# Side-chain replacements in a minibinder against a bulb-type lectin domain

The target was a bulb-type lectin domain-containing protein from *Hymenobacter montanus*.

Target sequence: MKSTLKFSLFTALLSLGLAGCSKEEAPTPKAPSAATTTADTNGENRLRVGERLTTNQFLQSPNGQYRLVMQSDGNLVIYRLADLSARWSSRTAGTPGAFCTMQGDGNFVVYAPNGRPRASTGARTGFRNDHYAFLADNGTLFLAIAGYGVVAVNR

Starting minibinder: NELDDIEQEFFRLPNGFKALLRRGKDDDGKDFYYFFLLPADYEYDEDDEDFDDDEYPHFNLNPDSALDVLRQLRAGEEEINVPFQ

The two are predicted to dock like this:
């Protein structure tokens, strides 16, 4: 991440105006960190093993029409950007500071900041590094496992 | 319900991959279910009792989720949804 921004005020703006950040997304929404990959995944369409979304980070579908947003209230939500409607959530609101991650064991998990799991897909793939969560152009979140196909987790 | 008759059932997904829904018992004797993803070239061998749960990606499902997944699989749904738990 070549540019770094002060985040405290910007984070509050993102949590208040979910659709507004798409118009102002400019290249630098976030959270540079020393060894973290979270800033590098912001705005991408997939979350790979070991990657996470922290507060106000997001995946975006390739056509730009949907975002999966890790909200400051701890809810993980898919929005359709054209009308700002929430299409799905993890139902984890009330866990401020939550983050989500794609784990090496196959499980996609929303964690509270203390490391307690709050929601997950329950998937098990063994320890692999070639699976990922993917936000598709129709707003579906898929788990994709090379050689085995894909499963929707948000319907 | 439809789960009552299931010990295991194999499916061909519309995308060419395969799946298996299998009932198990926990240490307390309660039912739980595994939904396995199988490669497109998987061939069931009825003589092979050595199906290893760790060999294939799977989801551990409570009965409500298993019923939902079973209905999707039997209906031939193109995209199987496993609810977030």
């Amino acid at each position: 991440m070549k540019s770094t921004l002060k985040f405290s005020l910007f984070t509050a703006l993102l949590s208040l105006g979910l659709a507004g950040c798409s118009k102002e997304e400019a290249p630098t929404p976030k959270a540079p960190s020393a060894a973290t990959t979270t800033a590098d995944t912001n705005g991408e369409n997939r979350l790979r093993v070991g990657e996470r979304l922290t507060t106000n980070q997001f995946l975006q579908s390739p056509n730009g029409q949907y975002r999966l947003v890790m909200q400051s209230d701890g809810n993980l939500v898919i929005y359709r950007l054209a009308d700002l409607s929430a299409r799905w959530s993890s139902r984890t609101a009330g866990t401020p500071g939550a983050f989500c991650t794609m784990q090496g064991d196959g499980n996609f998990v929303v964690y509270a900041p203390n490391g307690r799991p709050r929601a997950s897909t329950g998937a098990r793939t063994g320890f692999r590094n070639d699976h990922y969560a993917f936000l598709a152009d129709n707003g579906t979140l898929f788990l994709a496992i090379a050689g085995y196909g894909v499963v929707a987790v948000n319907r | 319900n439809e789960l009552d008759d299931i010990e295991q059932e194999f499916f061909r997904l519309p995308n060419g991959f395969k799946a298996l829904l299998r009932r198990g018992k926990d240490d307390d004797g309660k039912d739980f279910y595994y939904f396995f993803l199988l490669p497109a070239d998987y061939e069931y061998d009825e003589d092979d009792e050595d199906f290893d749960d760790d060999e294939y990606p799977h989801f551990n499902l409570n009965p409500d989720s298993a019923l939902d997944v079973l209905r999707q699989l039997r209906a031939g749904e193109e995209e199987i949804n496993v609810p977030f738990q």

All structures and outcomes here were inferred from computer predictions of the complex, and none was measured.

## Mutant 1

L38F, F59V and F84Y together made a poorer predicted binder than the starting design, which remained the parent. Binder Phe59 had rested against target Thr121, Ala123, Leu143 and Val151. In a shifted pose, the smaller valine kept only Ala123 of these and met Gly122 and Tyr148. Tyr84 added hydrogen bonds to the target backbone but lost Val153, and Phe38 gave up leucine's faint contact with Tyr148. The new hydrogen bonds may not have repaid the lost nonpolar packing.

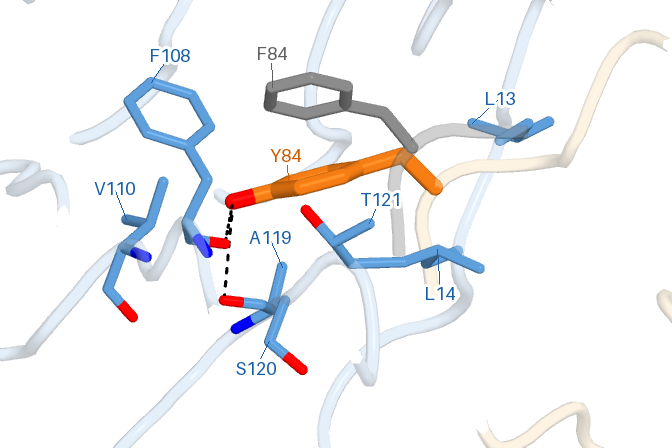
F84Y near target Phe108, Val110 and Ala119, with the old binder laid onto the new pose, the old side chain gray, the new one orange and target residues blue. The close-ups each come from a single predicted structure, whose polar contacts are dashed; some don't hold up in repeat predictions, and the text doesn't count them.

## Mutant 2

Combining N81V with F84L gave a better predicted binder, and it became the parent. Both replacements lay in the binder's C-terminal loop. Val81 gave up asparagine's hydrogen bonds to the target backbone and packed against Ala152, Asn154 and Arg155. Leu84 stayed in phenylalanine's site among target Trp88, Ala119, Ser120, Thr121 and Val153, exchanging Phe108 for Ser90. Elsewhere, binder Asp68 gained a salt bridge to Arg155. Compact nonpolar side chains may have seated the loop better, though their separate contributions were unresolved.

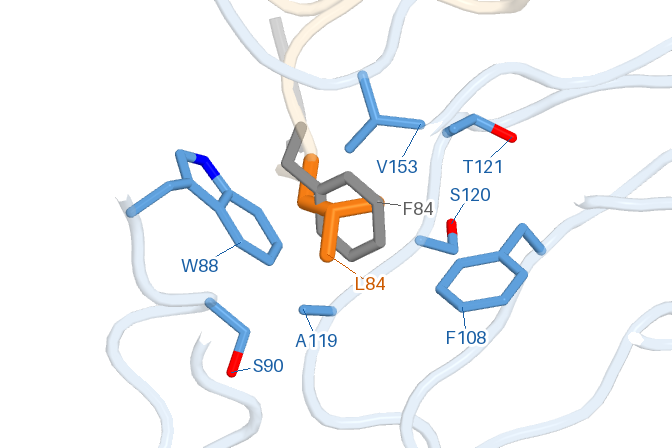
F84L among target Trp88, Ser90, Phe108, Ala119 and Val153.

## Mutant 3

With F17W, P83S and Q85L, the mutant was a far poorer predicted binder and was dropped. The model could not place it reliably. In the parent, binder Phe17 lay against target Tyr148, Pro83 grazed Ser120, Thr121 and Val153, and Gln85 hydrogen-bonded to the backbone of Ser120 and Thr121. Tryptophan's bulk, a looser loop without proline or the loss of glutamine's polar group could each have contributed.

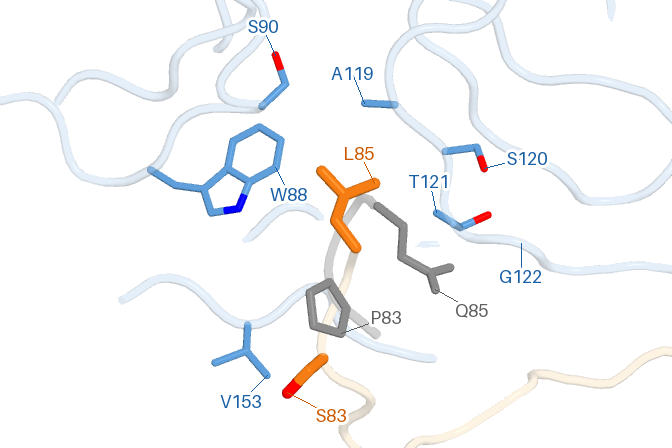
Q85L and P83S near target Ser120, Thr121 and Val153.

## Mutant 4

F17M, L37W and L61Q yielded a poorer predicted binder, so mutant 2 stayed the parent. Met17 preserved the contact with target Tyr148, and Gln61 added a hydrogen bond to the backbone of Thr121. Trp37, in the binder's third strand, kept Tyr148 but lost leucine's contact with Ile145. The pose moved, and binder Phe59 also left Ile145, suggesting that the large indole fitted this nonpolar patch less well.

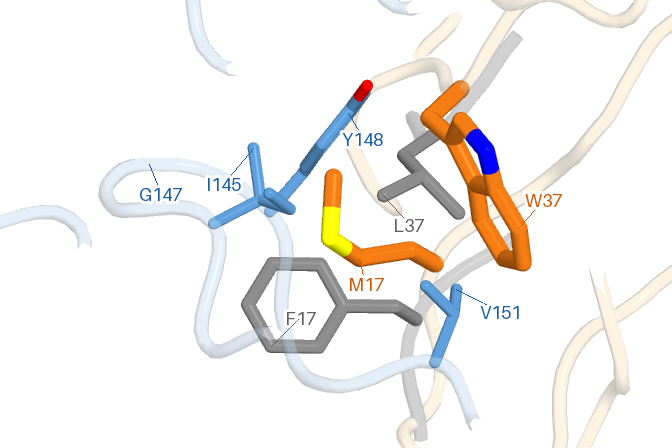
L37W and F17M beside target Ile145, Tyr148 and Val151.

## Mutant 5

A far poorer predicted binder resulted from F59E, V81R and Q85H, and none was kept. No dependable pose emerged. Judging from the parent, Glu59 would have put a charge against target Ala123, Ile145 and Val151, while Arg81 would have brought a positive charge close to Arg155. Either seemed unfavorable, and His85 might also have disturbed the hydrogen bond to Thr121.

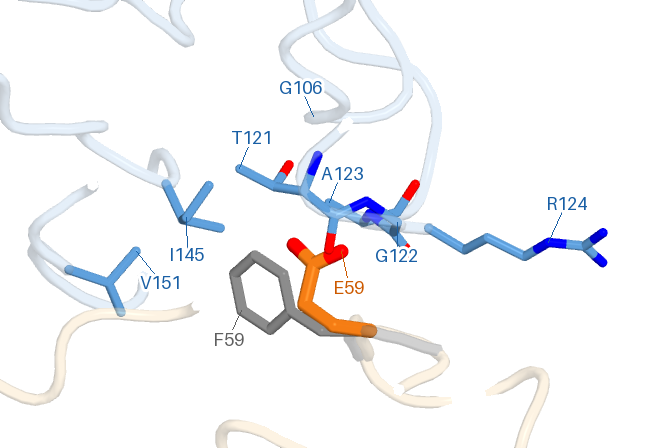
F59E laid onto the parent's pose, near target Thr121, Ala123, Ile145 and Val151.

## Mutant 6

The mutant carrying E55Y, Y56F and F59L was a poorer predicted binder and was set aside. The pose shifted, and neither binder loop residue, Tyr55 or Phe56, held its predecessor's contact with target Tyr148. Leu59 touched Ala123 and Tyr148 but no longer reached Thr121, Gly122, Ile145 or Val151. As with valine, an aliphatic side chain appeared to cover less of this surface than the phenyl ring.

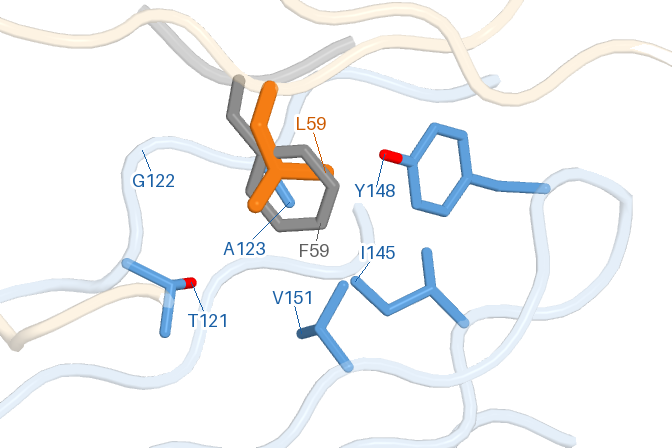
F59L with target Ala123, Ile145, Tyr148 and Val151.

## Mutant 7

F17R alone produced a better predicted binder, which took over as the parent. Phe17, in the binder's second strand, had packed against target Tyr148, whereas arginine only brushed Tyr148 and Gly149. The pose changed, with binder Leu37 and Pro57 losing Ile145, and Tyr56 losing Tyr148. These thinner contacts did not explain the gain, although removing the ring may have let the binder settle differently.

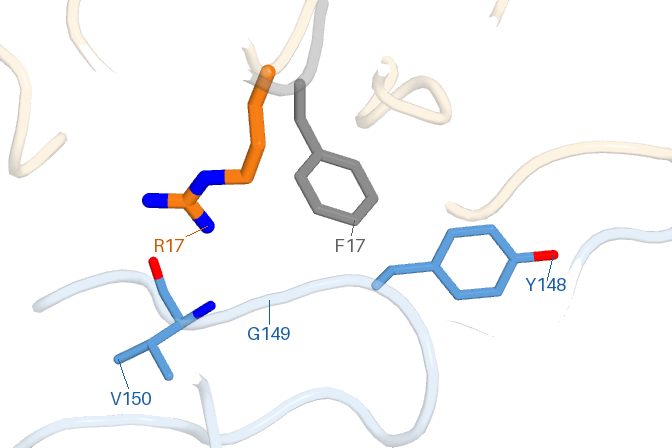
F17R near target Tyr148, Gly149 and Val150, with the old binder laid onto the new pose.

## Mutant 8

Introducing E55K, F59R and L84M made a far poorer predicted binder, and the parent was retained. Binder position 55 had no lasting contact before or after. Met84 occupied much the same site as leucine, trading target Ser90 for Phe108. In the altered pose, Arg59 hydrogen-bonded to Thr121 and the backbone of Gly106 and touched Leu143, but abandoned Ala123, Ile145 and Val151. Swapping nonpolar packing for a charged group was the likeliest cost.

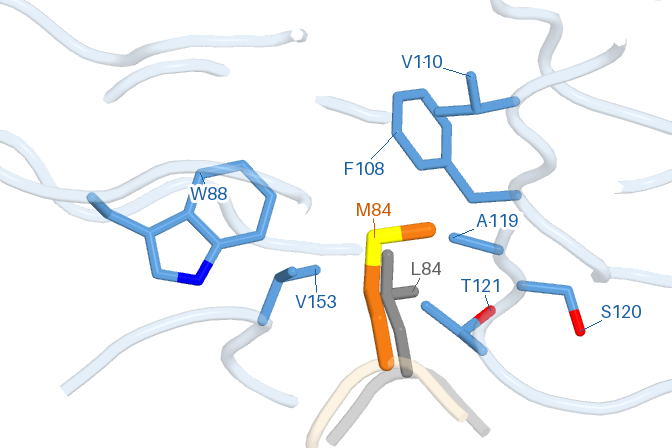
L84M among target Trp88, Phe108, Ala119 and Val153, with the old binder laid onto the new pose.

## Mutant 9

P57T with H58F gave a poorer predicted binder and was not carried forward. Thr57 kept proline's contacts with target Thr125 and Tyr148, reached Ile145 and added a hydrogen bond to Thr125. Phe58, in the binder's fourth strand, retained both the packing and the backbone pairing with Arg124. The contacts offered no explanation, but the pose shifted, and proline's rigidity may have mattered.

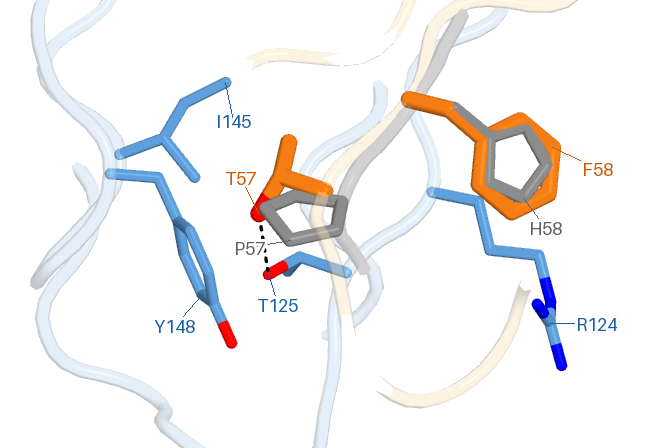
P57T and H58F against target Arg124, Thr125, Ile145 and Tyr148.

## Mutant 10

Together, Y34R, Y56F and E79H made a better predicted binder, the new parent. Binder position 34 stayed clear of the target. Phe56 grazed target Arg124, as tyrosine had, and now also Tyr148, while His79 lay against Phe142 in place of glutamate. Elsewhere, binder Pro57 regained Ile145 and Asn60 gained a hydrogen bond to the backbone of Gly122. Histidine may suit an aromatic neighbor better than a carboxylate does, but no single replacement could be credited.

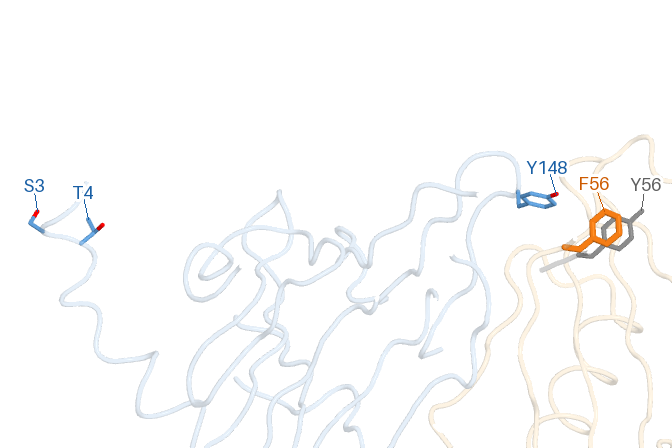
Y56F with target Tyr148, Ser3 and Thr4.

## Mutant 11

E55D, F59Y and I80E left a far poorer predicted binder, which was discarded. Its position on the target was uncertain. In the parent, binder Glu55 only skimmed target Arg128, Phe59 packed against Ala123, Thr125 and Val151, and Ile80 paired with Ala152 through its backbone. Tyrosine's hydroxyl may have been hard to bury, or the charge on Glu80 may have unsettled the loop.

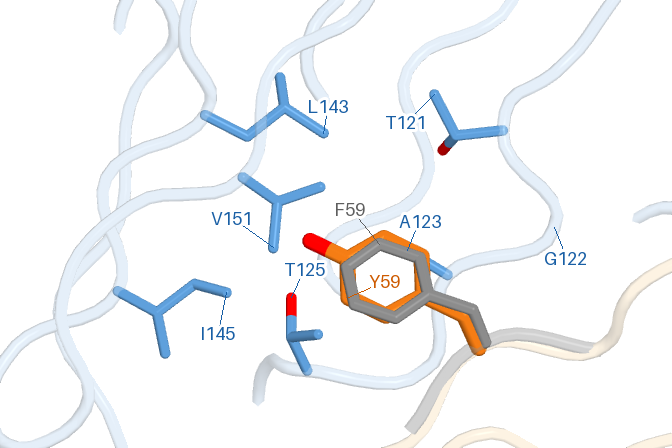
F59Y laid onto the parent's pose, near target Ala123, Thr125, Leu143 and Val151.

## Mutant 12

The pair R17I and P39Y was a far poorer predicted binder, leaving mutant 10 as the parent. Binder Arg17 and Pro39 had both rested on target Tyr148. Tyr39 still did, while Ile17 made only glancing contact. So small a contact change did not account for so large a decline, and the loop after the binder's third strand may have depended on proline for its shape.

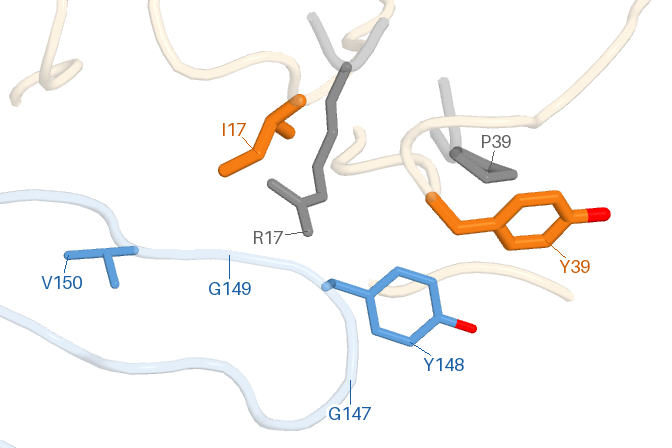
R17I and P39Y near target Gly147, Tyr148 and Gly149.

## Mutant 13

V81N, a return to the starting residue, gave a poorer predicted binder, so valine stayed. Asn81 restored the hydrogen bonds to the backbone of target Asn154 and Arg155 and packed against Ala152, Val153 and Arg155. Farther away, binder Asp54 lost its salt bridge to Arg124. This single replacement suggested that valine had contributed to the gain in mutant 2, perhaps because its branched side chain favors an extended backbone and costs less to remove from water.

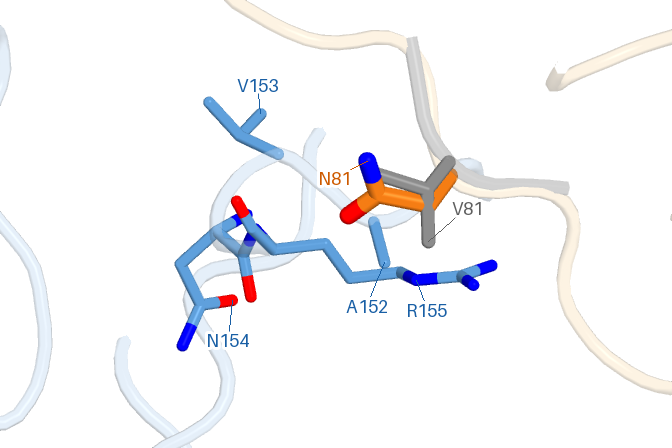
V81N beside target Ala152, Val153, Asn154 and Arg155.

## Mutant 14

With L37I and P39I, the design became a poorer predicted binder, and neither was adopted. Ile37 kept target Tyr148 and formed a backbone hydrogen bond to it, but lost leucine's contact with Val151. Ile39 did not hold proline's contact with Tyr148. As the pose moved, binder Pro57 also left Ile145. The original side chains seemed to fit around this target strand more closely.

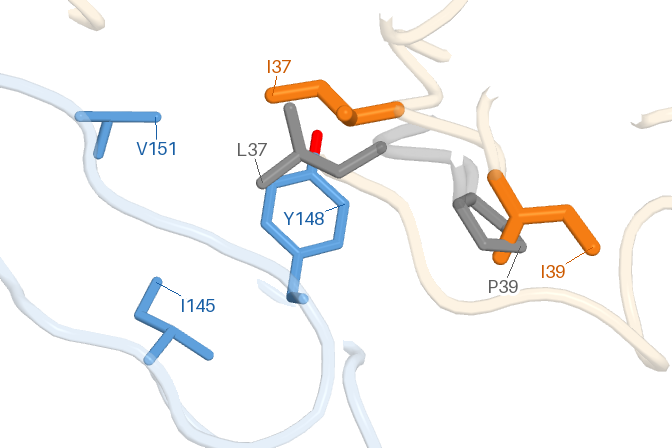
L37I and P39I near target Ile145, Tyr148 and Val151.

## Mutant 15

R17G was neither a better nor a poorer predicted binder to any clear degree, and the parent kept its arginine. Gly17 lost the contact with target Tyr148 at little apparent cost. The earlier benefit of F17R therefore probably owed more to removing phenylalanine than to any interaction made by arginine.

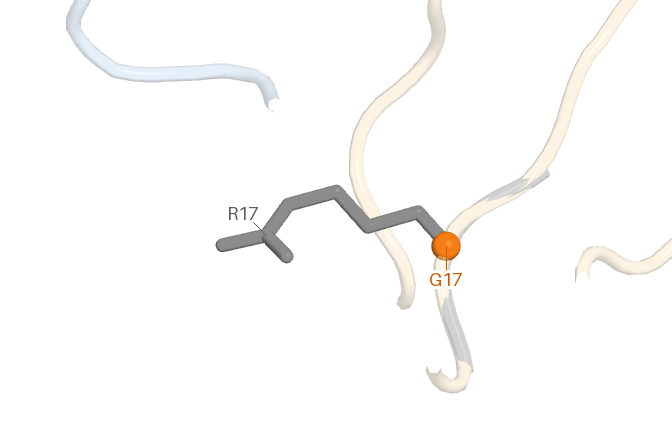
R17G with the old binder laid onto the new pose and no target residue close enough to be drawn.

## Mutant 16

L37F combined with V81P produced a far poorer predicted binder and was rejected. Phe37 retained target Tyr148 and Val151 and added Gly149, but Pro81 only skimmed Ala152 and Arg155, where valine had packed. The pose shifted, binder Pro57 lost Ile145, and Gln85 lost its hydrogen bond to Thr121. Proline may have distorted the stretch whose flanking residues paired with Ala152, though the extra bulk at position 37 could also have contributed.

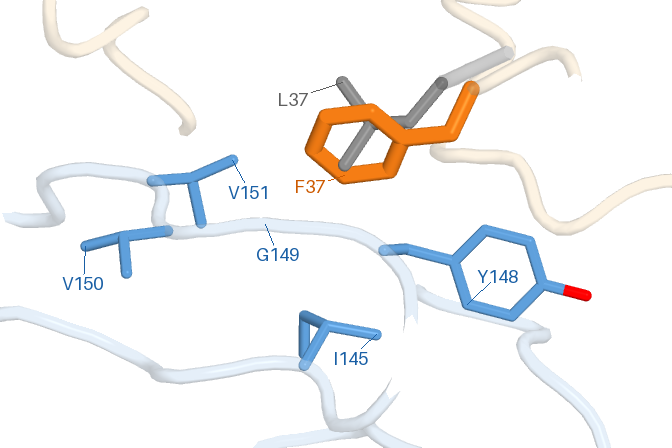
L37F against target Tyr148, Gly149 and Val151.

## Mutant 17

L38M and P57Y gave a poorer predicted binder, and the parent stood. Binder Met38, like leucine, scarcely reached target Tyr148. Tyr57 kept proline's contacts with Thr125, Ile145 and Tyr148 and added Ala123 and Arg124 in a shifted pose. As with threonine here, broader contact came without benefit, consistent with a role for proline in shaping the loop.

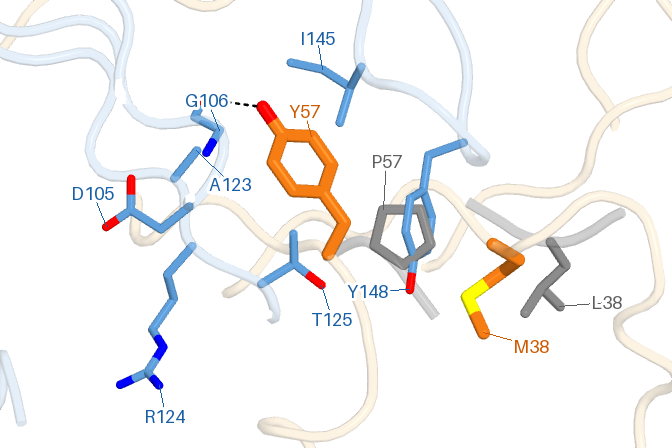
P57Y and L38M near target Ala123, Arg124, Thr125, Ile145 and Tyr148.

## The final design and the target's preferences

Mutant 10 was the best overall, a far better predicted binder than the starting design, with a confidently modelled interface. It carried F17R, Y34R, Y56F, E79H, N81V and F84L.

Final minibinder: NELDDIEQEFFRLPNGRKALLRRGKDDDGKDFYRFFLLPADYEYDEDDEDFDDDEFPHFNLNPDSALDVLRQLRAGEEHIVVPLQ

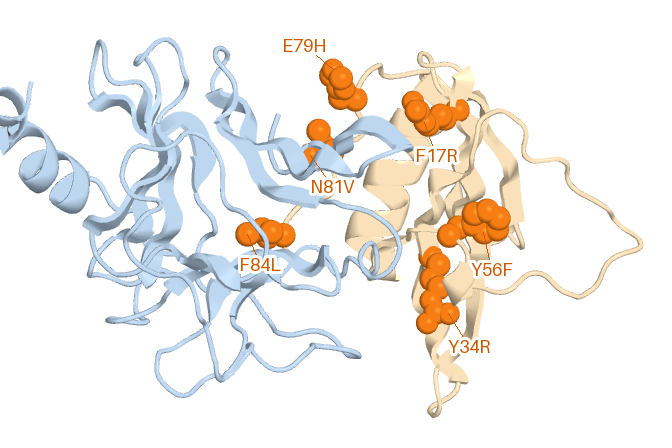
The whole final complex, with the target pale blue, the binder pale orange and side chains that differ from the start shown as orange spheres.

The predictions favored nonpolar packing alongside backbone pairing. Binder His58 and Asn60 paired with target Arg124 and Gly122, and between them Phe59 covered Ala123, Thr125 and Val151. Every mutant that replaced this phenylalanine fared worse, although each carried other changes too. Around target Tyr148, the preferred binder residues were leucine at 37 and proline at 39 and 57. Position 17 did well with arginine or glycine, and less well with phenylalanine.

In the binder's C-terminal loop, Ile80 and Val82 paired with target Ala152, and Gln85 with Ser120. The predictions favored valine over asparagine at 81, and the best design placed leucine at 84, beside target Trp88 and Val153, and His79 against Phe142. Binder Asp54 and Asp68 supplied negative charges for target Arg124 and Arg155.

The changes to avoid, on mostly combined replacements, were charged, polar or smaller side chains at binder position 59, aromatic bulk at 37, arginine or proline at 81, and removal of the interface prolines. Extra hydrogen bonds or contacts often accompanied poorer predicted binding, especially when the existing packing was disturbed.